The target is the DUF4160 domain-containing protein from Gammaproteobacteria.
Target sequence: MPEICRFYGIIIRMYLIDNEHPPRHVHIKYGDYEAIMELMNLNIIDGCLPKKCRQLVREWAEAHQEELIEMRDSQTPQNCPFGVSYEISRF
Starting antibody Fv, each chain numbered sequentially from its first residue: VH: QVQLVQSGAEVKKPGASVKVSCKASGYTSTNYYIHWVRQAPGQGLEWMGETPLEKPGETYNEKFKGKATMTRDTSTSTAYMELSSLRSEDTAVYYCTISDDSNYEFTYWGQGTLVTVSS VL: DIVMTQTPLSLSVTPGQPASISCRSSQSLVSIYGNTYLEWYLQKPGQSPKLLIYKLSNRFSGVPDRFSGSGSGTGFTLKISRVEAEDVGVYYCFQTFSISLTFGGGTKLEIK

Backbone model:
């Protein structure tokens, strides 16, 4: 399960394995919270996050939306031994 | 269209507790948060905390930890806030409001519930 | 907690005249991607609060364009270009930058 980004203790993964369901999405973890965000409209479609975490993830996803969609569309589950990592400046 | 309907006004004595309800309807997503906001008579707004409507996951303003307990009944789409050990300074209108994962926060508000604490 | 300080506490405005309300935060509300997590609410007499402005300067749907928000990382202004009678109420700034959300103390707008 490739981790593609991490900031403020928020962990974002993209499952590039063939068993992922539409729509195109990322998985988000913050402490004991877990959520799924779809990439077309950046809506949370499953799970929950503290409001602050949801806002920060949306901000990150808006900044990288095209890259995230391309990463999902350009990879096959068998051909991606690890995901692309986005470096985000620490605060 | 989203609607939030709160339970009716309450009059309580010091030391009692009260449970205010907030029933949500007309929403199309399960990603909503219910927030509680209080307003003492003649005073400003004060955020008390939030809970996901469909799951546990409460976040409290530190000021209200131990005073407020937020819960839910997912089968009726109802959020609850219980205030314990009531004191006269807990007299206020208590609003529920809802947020989602869009760019704006409190778009729909309940009508408010007046809780009066008097001896 | 982020402290939000509003000035003035109240103002009286002749209909048709402009109004300006200030808000300051105790720390920056700007994220690393440049979003400013500042909102404005209006509570009309006897009503629940209503959202006017989100993310510093974006008007919520149905809010007249005579309302505008602006500011920096810690100083914010709500302007009403021409005050109307229905604008009476208490205006609140609100930060959503931190996990613990805070309102300003409010600014009461009255009509002369």
Every structure and every statement about binding below was computed from predicted models; nothing was measured.

## Trial 1: light-chain Y37R

The first change replaced Y37, in CDR-L1 of the light chain, with arginine. This swapped an aromatic ring with a hydroxyl for a long, positively charged side chain. The starting design had no settled predicted pose, so the contacts of Y37 could not be read.

With Y37R in place, binding to the target was predicted to be weaker than for the starting design, which remained the best design so far. The mutant had no settled pose either, so the contacts do not explain the result.

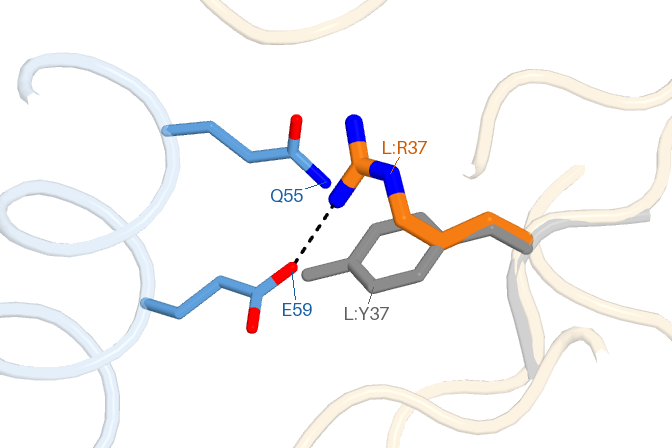
Light-chain Y37R, with the old binder laid onto the new pose: old side chain gray, new one orange, target residues Q55 and E59 blue. Only one of the repeated predictions is pictured each time, with dashes for its possible hydrogen bonds; the discussion ignores those that don't recur across predictions.

## Trial 2: heavy-chain T59K

Heavy-chain T59 sits in CDR-H2. The change to lysine made the side chain longer and gave it a positive charge. What T59 touched was again unknown, for want of a settled pose.

It seems that T59K, when placed in the starting design, was favorable to binding, at least by prediction, and it was carried forward. The mutant now had a readable pose, yet K59 held no steady contact with the target in it. The source of the gain is therefore unclear.

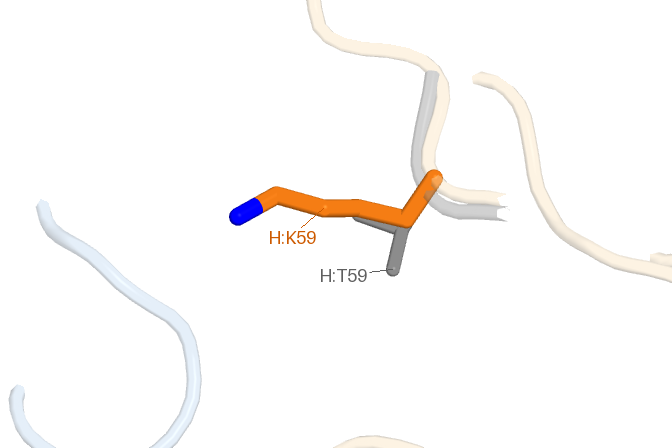
Heavy-chain T59K, with the old binder laid onto the new pose; no target residue is close enough to be drawn.

## Trial 3: light-chain I32G and Y33T

Two neighbors in CDR-L1 changed together. Light-chain I32 had rested against target Y8 and L56, and light-chain Y33 against target E59, W60 and A63. Glycine removed the first side chain entirely, and threonine replaced the second with a much smaller one.

Predicted binding by the I32G/Y33T mutant trailed that of the best design so far by a wide margin, and the changes were dropped. No settled pose remained. Losing two bulky side chains from a largely nonpolar patch probably hurt, though the pair cannot be separated.

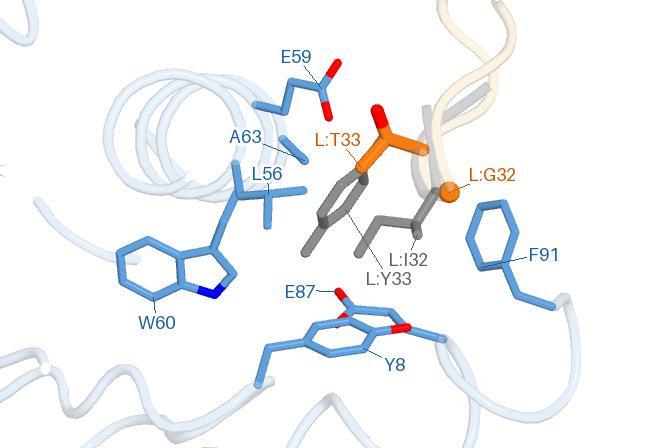
Light-chain Y33T and I32G, with the mutant laid onto the earlier design's pose, near target residues including Y8, L56, E59 and W60.

## Trial 4: heavy-chain S99D and light-chain V30L

Heavy-chain S99, in CDR-H3, and light-chain V30, in CDR-L1, both lacked steady contacts with the target. The first became a negatively charged aspartate, the second a slightly larger leucine.

The S99D/V30L mutant probably binds more strongly, according to the prediction, and both changes were kept. D99 formed salt bridges with target K51 and R54, while L30 still touched nothing steadily. The pose also shifted: heavy-chain E50 gained contacts with target P50 and K51, while heavy-chain Y33 lost a hydrogen bond to R54. An acid facing two basic residues is a likely contributor, but the two changes were not tested apart here.

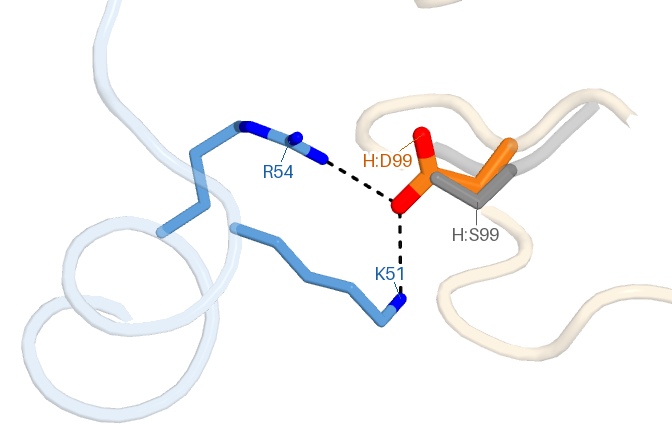
Heavy-chain S99D, with the old binder laid onto the new pose, beside target K51 and R54.

## Trial 5: heavy-chain Y33V and D101L

Heavy-chain Y33, in CDR-H1, lay against target C48 and R54. Heavy-chain D101, in CDR-H3, lay against target I44. Both became aliphatic: valine at 33 and leucine at 101.

With Y33V and D101L in place, binding to the target was predicted to be far weaker than for the best design so far, which stayed unchanged. The settled pose was lost. Valine has no aromatic ring to cover C48 and R54, which may be part of the reason, but the blame cannot be divided.

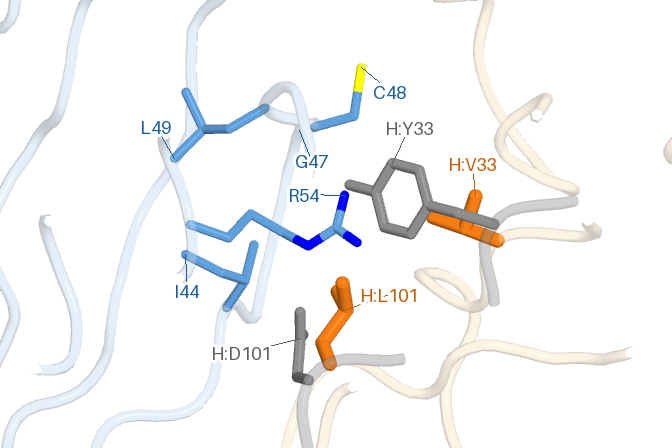
Heavy-chain D101L and Y33V, with target I44, G47, C48, L49 and R54.

## Trial 6: heavy-chain Y33I and E58W

Y33 changed again, this time to isoleucine. Alongside it, heavy-chain E58 in CDR-H2 became tryptophan. E58 had made a hydrogen bond to target Y33 through its backbone, not its side chain.

It seems that Y33I and E58W, when placed together in the best design so far, were strongly unfavorable to predicted binding. Neither was kept. Again no settled pose was left to examine. The missing ring at heavy-chain position 33 is one plausible cause, and the bulk of tryptophan at 58 is another.

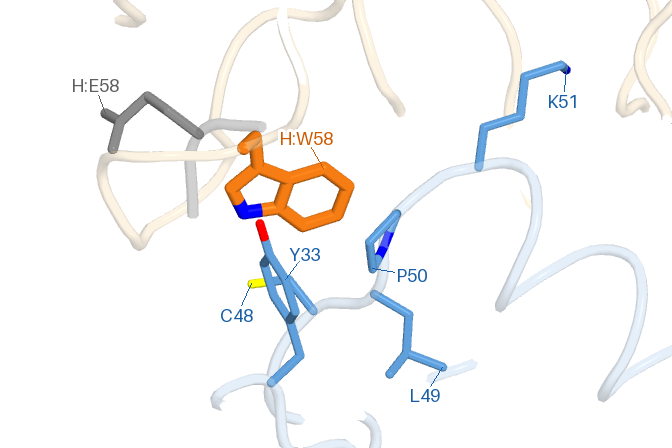
Heavy-chain E58W, with target Y33, C48, L49, P50 and K51.

## Trial 7: heavy-chain Y33L

Here heavy-chain Y33 changed alone, to leucine, which is nonpolar and fairly large but not aromatic. The tyrosine still lay against target C48 and R54.

Predicted binding by the Y33L mutant trailed that of the best design so far by a large margin, so tyrosine stayed. This mutant did have a readable pose. L33 now rested on target P50 and K51, and the pose shifted, costing heavy-chain E50 its salt bridge with R54. Leucine's bulk was apparently no substitute for an aromatic, polar-tipped side chain.

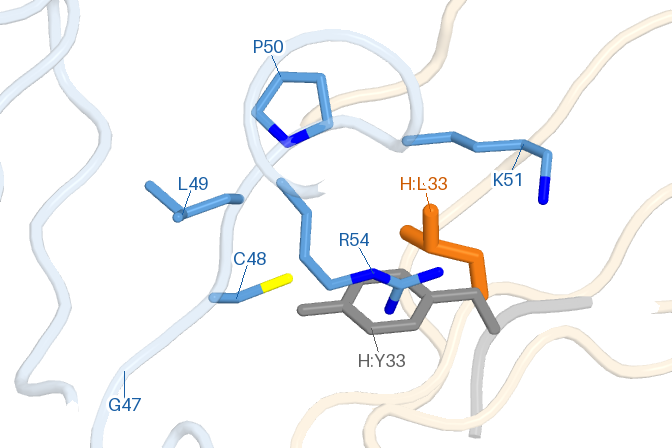
Heavy-chain Y33L, with target G47, C48, L49, P50, K51 and R54.

## Trial 8: heavy-chain D99R

This single change reversed the charge at heavy-chain position 99. D99 had formed salt bridges with target K51 and R54, and arginine put a positive charge in its place.

The D99R mutant probably binds far less strongly, by the model's estimate, and aspartate was retained. The pose was no longer settled. Repulsion between arginine and the two basic target residues is the likely reason.

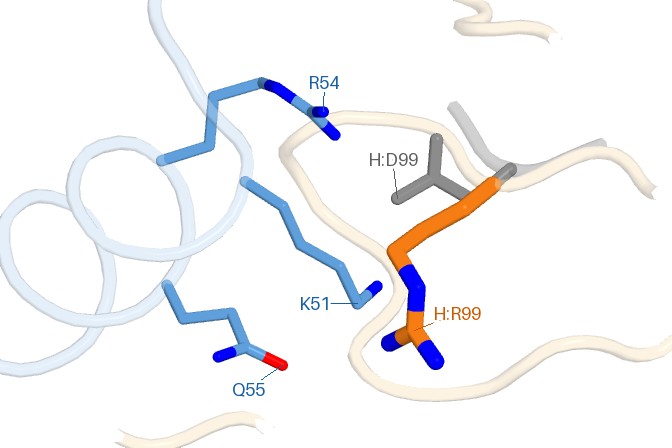
Heavy-chain D99R, with the mutant laid onto the earlier design's pose, beside target K51, R54 and Q55.

## Trial 9: heavy-chain Y33D and D99T, light-chain Y37L

Three contact residues changed at once. Heavy-chain Y33 touched target C48 and R54, heavy-chain D99 bridged K51 and R54, and light-chain Y37 lay against Q55 and hydrogen-bonded to E59. They became aspartate, threonine and leucine.

With Y33D, D99T and Y37L in place, binding to the target was predicted to be far weaker than for the best design so far, and all three were discarded. No settled pose survived. Threonine cannot form the salt bridges of D99, and leucine cannot hydrogen-bond to E59 through its side chain, but the trial does not rank these losses.

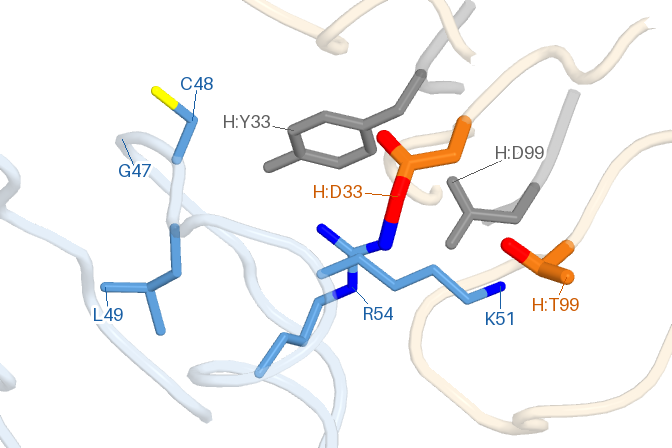
Heavy-chain Y33D and D99T, with target G47, C48, L49, K51 and R54.

## Trial 10: heavy-chain H35F, light-chain Y33R and S98R

Heavy-chain H35, in CDR-H1, lay against target K51. Light-chain Y33 lay against target E59, W60, A63 and H64, with a hydrogen bond to H64. Light-chain S98, in CDR-L3, only grazed K52. The new residues were phenylalanine, arginine and arginine.

It seems that H35F, Y33R and S98R, when placed together in the best design so far, were very unfavorable to predicted binding. None was kept. The pose was lost, so contacts cannot assign the cause. Giving up the aromatic ring at light-chain position 33 is one candidate.

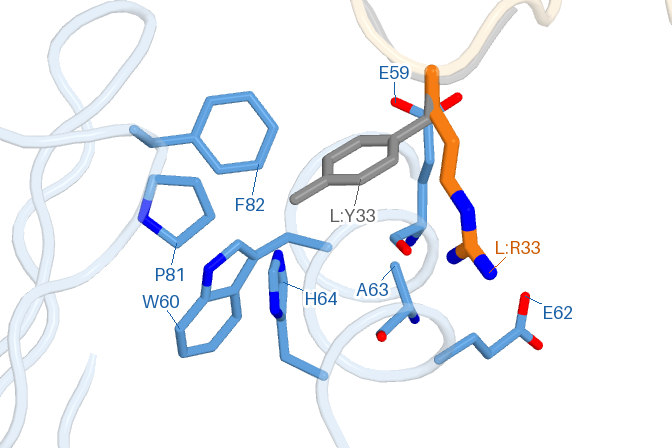
Light-chain Y33R, with the mutant laid onto the earlier design's pose, near target residues including E59, W60, A63 and H64.

## Trial 11: heavy-chain N31F and Y104P, light-chain S98W

Heavy-chain N31, in CDR-H1, hydrogen-bonded to the backbone of target I44. Heavy-chain Y104, in CDR-H3, lay against R54, Q55 and R58, hydrogen-bonded to the backbone of R54, and bonded to K51 through its own backbone. Light-chain S98 still only grazed K52. They became phenylalanine, proline and tryptophan.

Predicted binding by this triple mutant resembled that of the best design so far, which was left as it was. F31 rested on target I44 and I45, and W98 on F91. P104 kept only the backbone bond to K51. Elsewhere, heavy-chain K55 gained a salt bridge with D46. New contacts may have offset the lost ones.

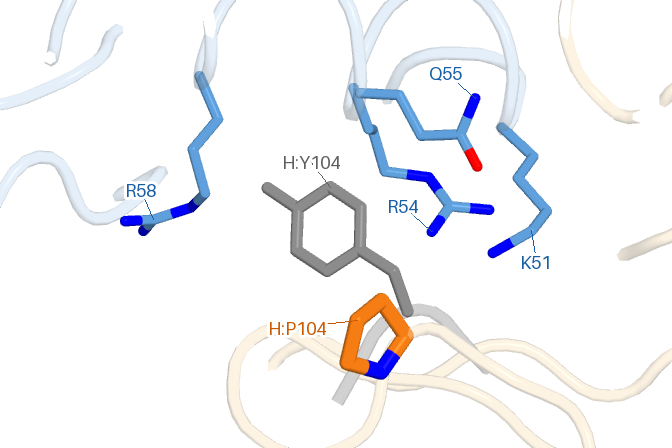
Heavy-chain Y104P, with target K51, R54, Q55 and R58.

## Trial 12: heavy-chain H35R and D101Q, light-chain S98W

S98W returned with two new partners. Heavy-chain H35, against target K51, became arginine, and heavy-chain D101, against target I44, became glutamine.

The H35R/D101Q/S98W mutant probably binds much less strongly, the prediction suggested, and it was set aside. No settled pose remained. S98W had been tolerated in the previous trio, so suspicion leans toward the other two changes. H35R, for one, would bring a positive charge toward K51.

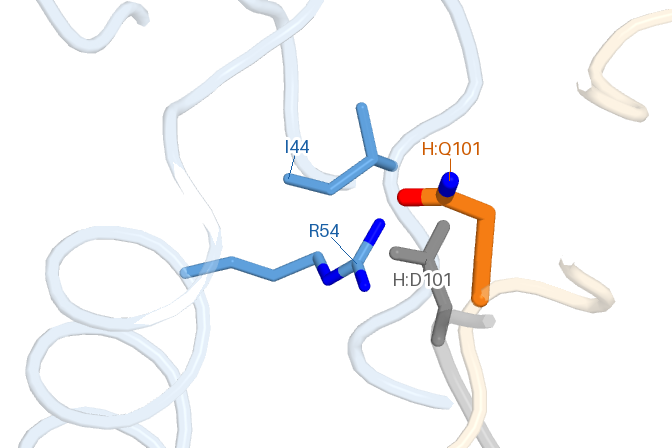
Heavy-chain D101Q, with target I44 and R54.

## Trial 13: light-chain T96V

Light-chain T96, in CDR-L3, lay against target K51 and hydrogen-bonded to Q55 through both its side chain and its backbone. Valine is close to threonine in size but has no hydroxyl.

With T96V in place, binding to the target was predicted to be far weaker than for the best design so far, and threonine stayed. V96 kept a backbone hydrogen bond to Q55 and gained one to K52, but the side-chain bond and the contact with K51 were gone. The lost hydroxyl is the likely reason.

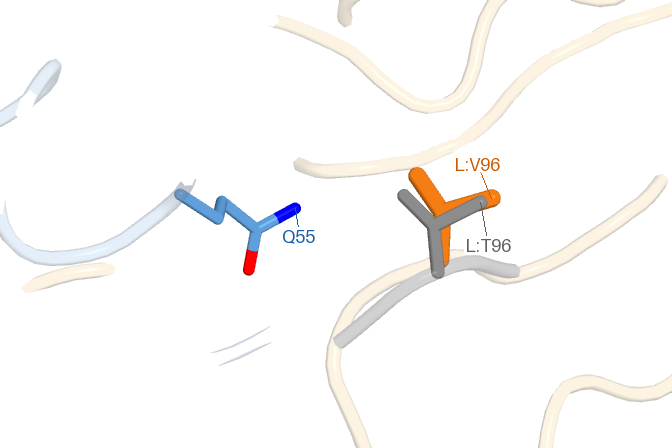
Light-chain T96V, with the old binder laid onto the new pose, beside target Q55.

## Trial 14: heavy-chain K59T and D101V, light-chain Y33F

K59T restored the starting residue at heavy-chain position 59, where lysine only grazed target Y33. D101V replaced the heavy-chain aspartate resting on target I44. Y33F removed the hydroxyl from the light-chain tyrosine that touched E59, W60, A63 and H64.

It seems that K59T, D101V and Y33F, when placed together in the best design so far, were favorable to predicted binding, and all three were carried forward. F33 now lay against target F7, L56, E59 and W60, T59 hydrogen-bonded to target Y33, and V101 made only slight contacts. A greasier ring against F7 and L56 may have helped, but the trio was never split.

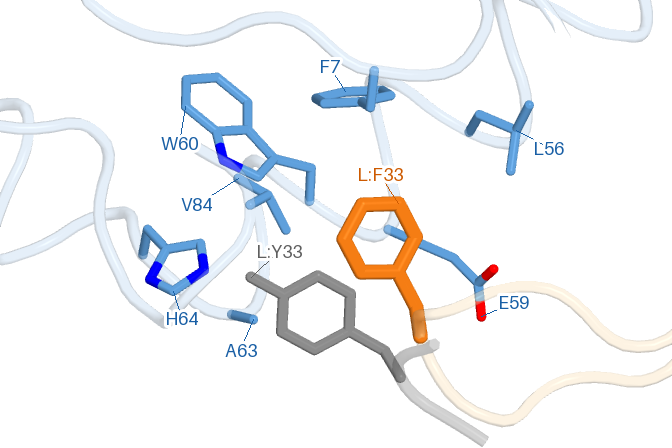
Light-chain Y33F, with target F7, L56, E59, W60, A63, H64 and V84.

## Trial 15: heavy-chain E54D

Heavy-chain E54, in CDR-H2, had no steady contact with the target. Aspartate kept its negative charge on a shorter side chain.

Predicted binding by the E54D mutant resembled that of the best design so far, which was not replaced. D54 made no steady contact either, which fits a small change away from the interface.

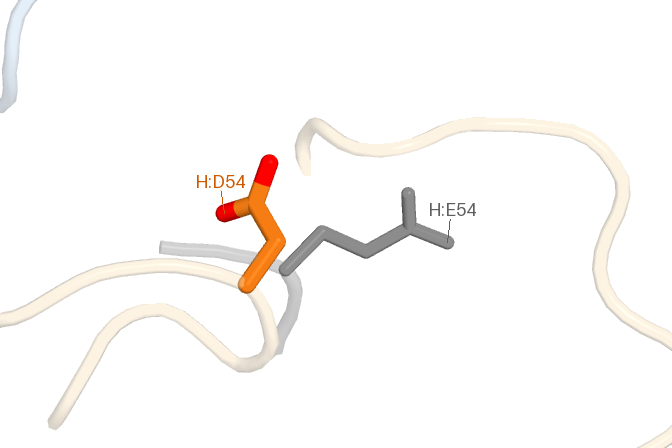
Heavy-chain E54D; no target residue is close enough to be drawn.

## Trial 16: light-chain F33L and Y37V

Both changes fell in CDR-L1. Light-chain F33 lay against target F7, L56, E59 and W60. Light-chain Y37 lay against Q55, L56 and E59, with a hydrogen bond to E59. Leucine and valine took their places.

The F33L/Y37V mutant probably binds far less strongly, by prediction, and was not kept. L33 held on to E59 and W60 but lost F7 and L56, while V37 only grazed Q55. The loss of two aromatic rings is a reasonable explanation, with no way to apportion it.

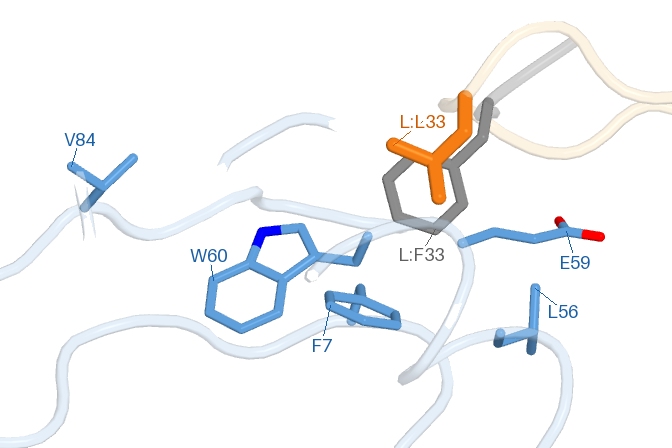
Light-chain F33L, with target F7, L56, E59, W60 and V84.

## The best design overall

The best design was the mutant from trial 14. It differs from the start by heavy-chain S99D and D101V and light-chain V30L and Y33F, and was predicted to bind far more strongly.
Final sequences: VH: QVQLVQSGAEVKKPGASVKVSCKASGYTSTNYYIHWVRQAPGQGLEWMGETPLEKPGETYNEKFKGKATMTRDTSTSTAYMELSSLRSEDTAVYYCTIDDVSNYEFTYWGQGTLVTVSS VL: DIVMTQTPLSLSVTPGQPASISCRSSQSLLSIFGNTYLEWYLQKPGQSPKLLIYKLSNRFSGVPDRFSGSGSGTGFTLKISRVEAEDVGVYYCFQTFSISLTFGGGTKLEIK

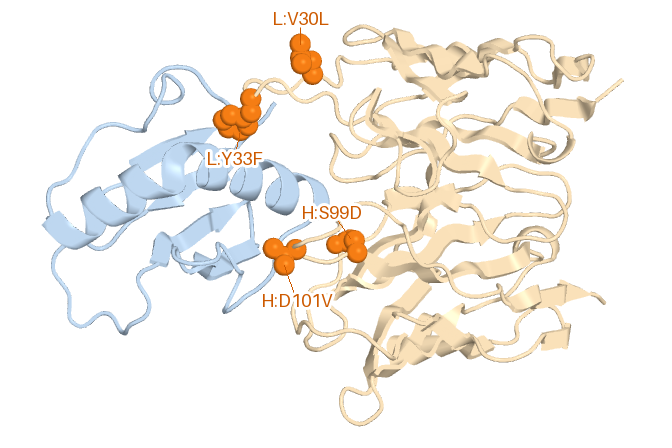
The whole final complex, with the target pale blue, the binder pale orange and the side chains that differ from the start shown as orange spheres.

## What this target wants from a binder

The predictions favor negative charge facing target K51 and R54. Heavy-chain D99 supplied it, and reversing that charge alone was costly. Heavy-chain E50 also contacts both residues but was never varied.

They favor tyrosine at heavy-chain position 33. Leucine alone failed badly there, and valine, isoleucine and aspartate appeared only in losing combinations.

In CDR-L1, they favor aromatic side chains near target F7, L56, E59 and W60. At light-chain position 33, phenylalanine arrived with a winning trio, while threonine, arginine and leucine came in losing sets. Tyrosine at 37 suits Q55 and E59; arginine alone was worse, and leucine and valine lost in company. Light-chain T96 should keep its hydroxyl for Q55.

Heavy-chain H35, beside K51, is best left alone, though its two replacements were never tested singly. Heavy-chain position 54 tolerated a small change. Position 59 is ambiguous: lysine helped at first, yet threonine returned in the best design. Above all, the predictions advise against placing positive charge beside K51 and R54, or trimming the aromatic contacts.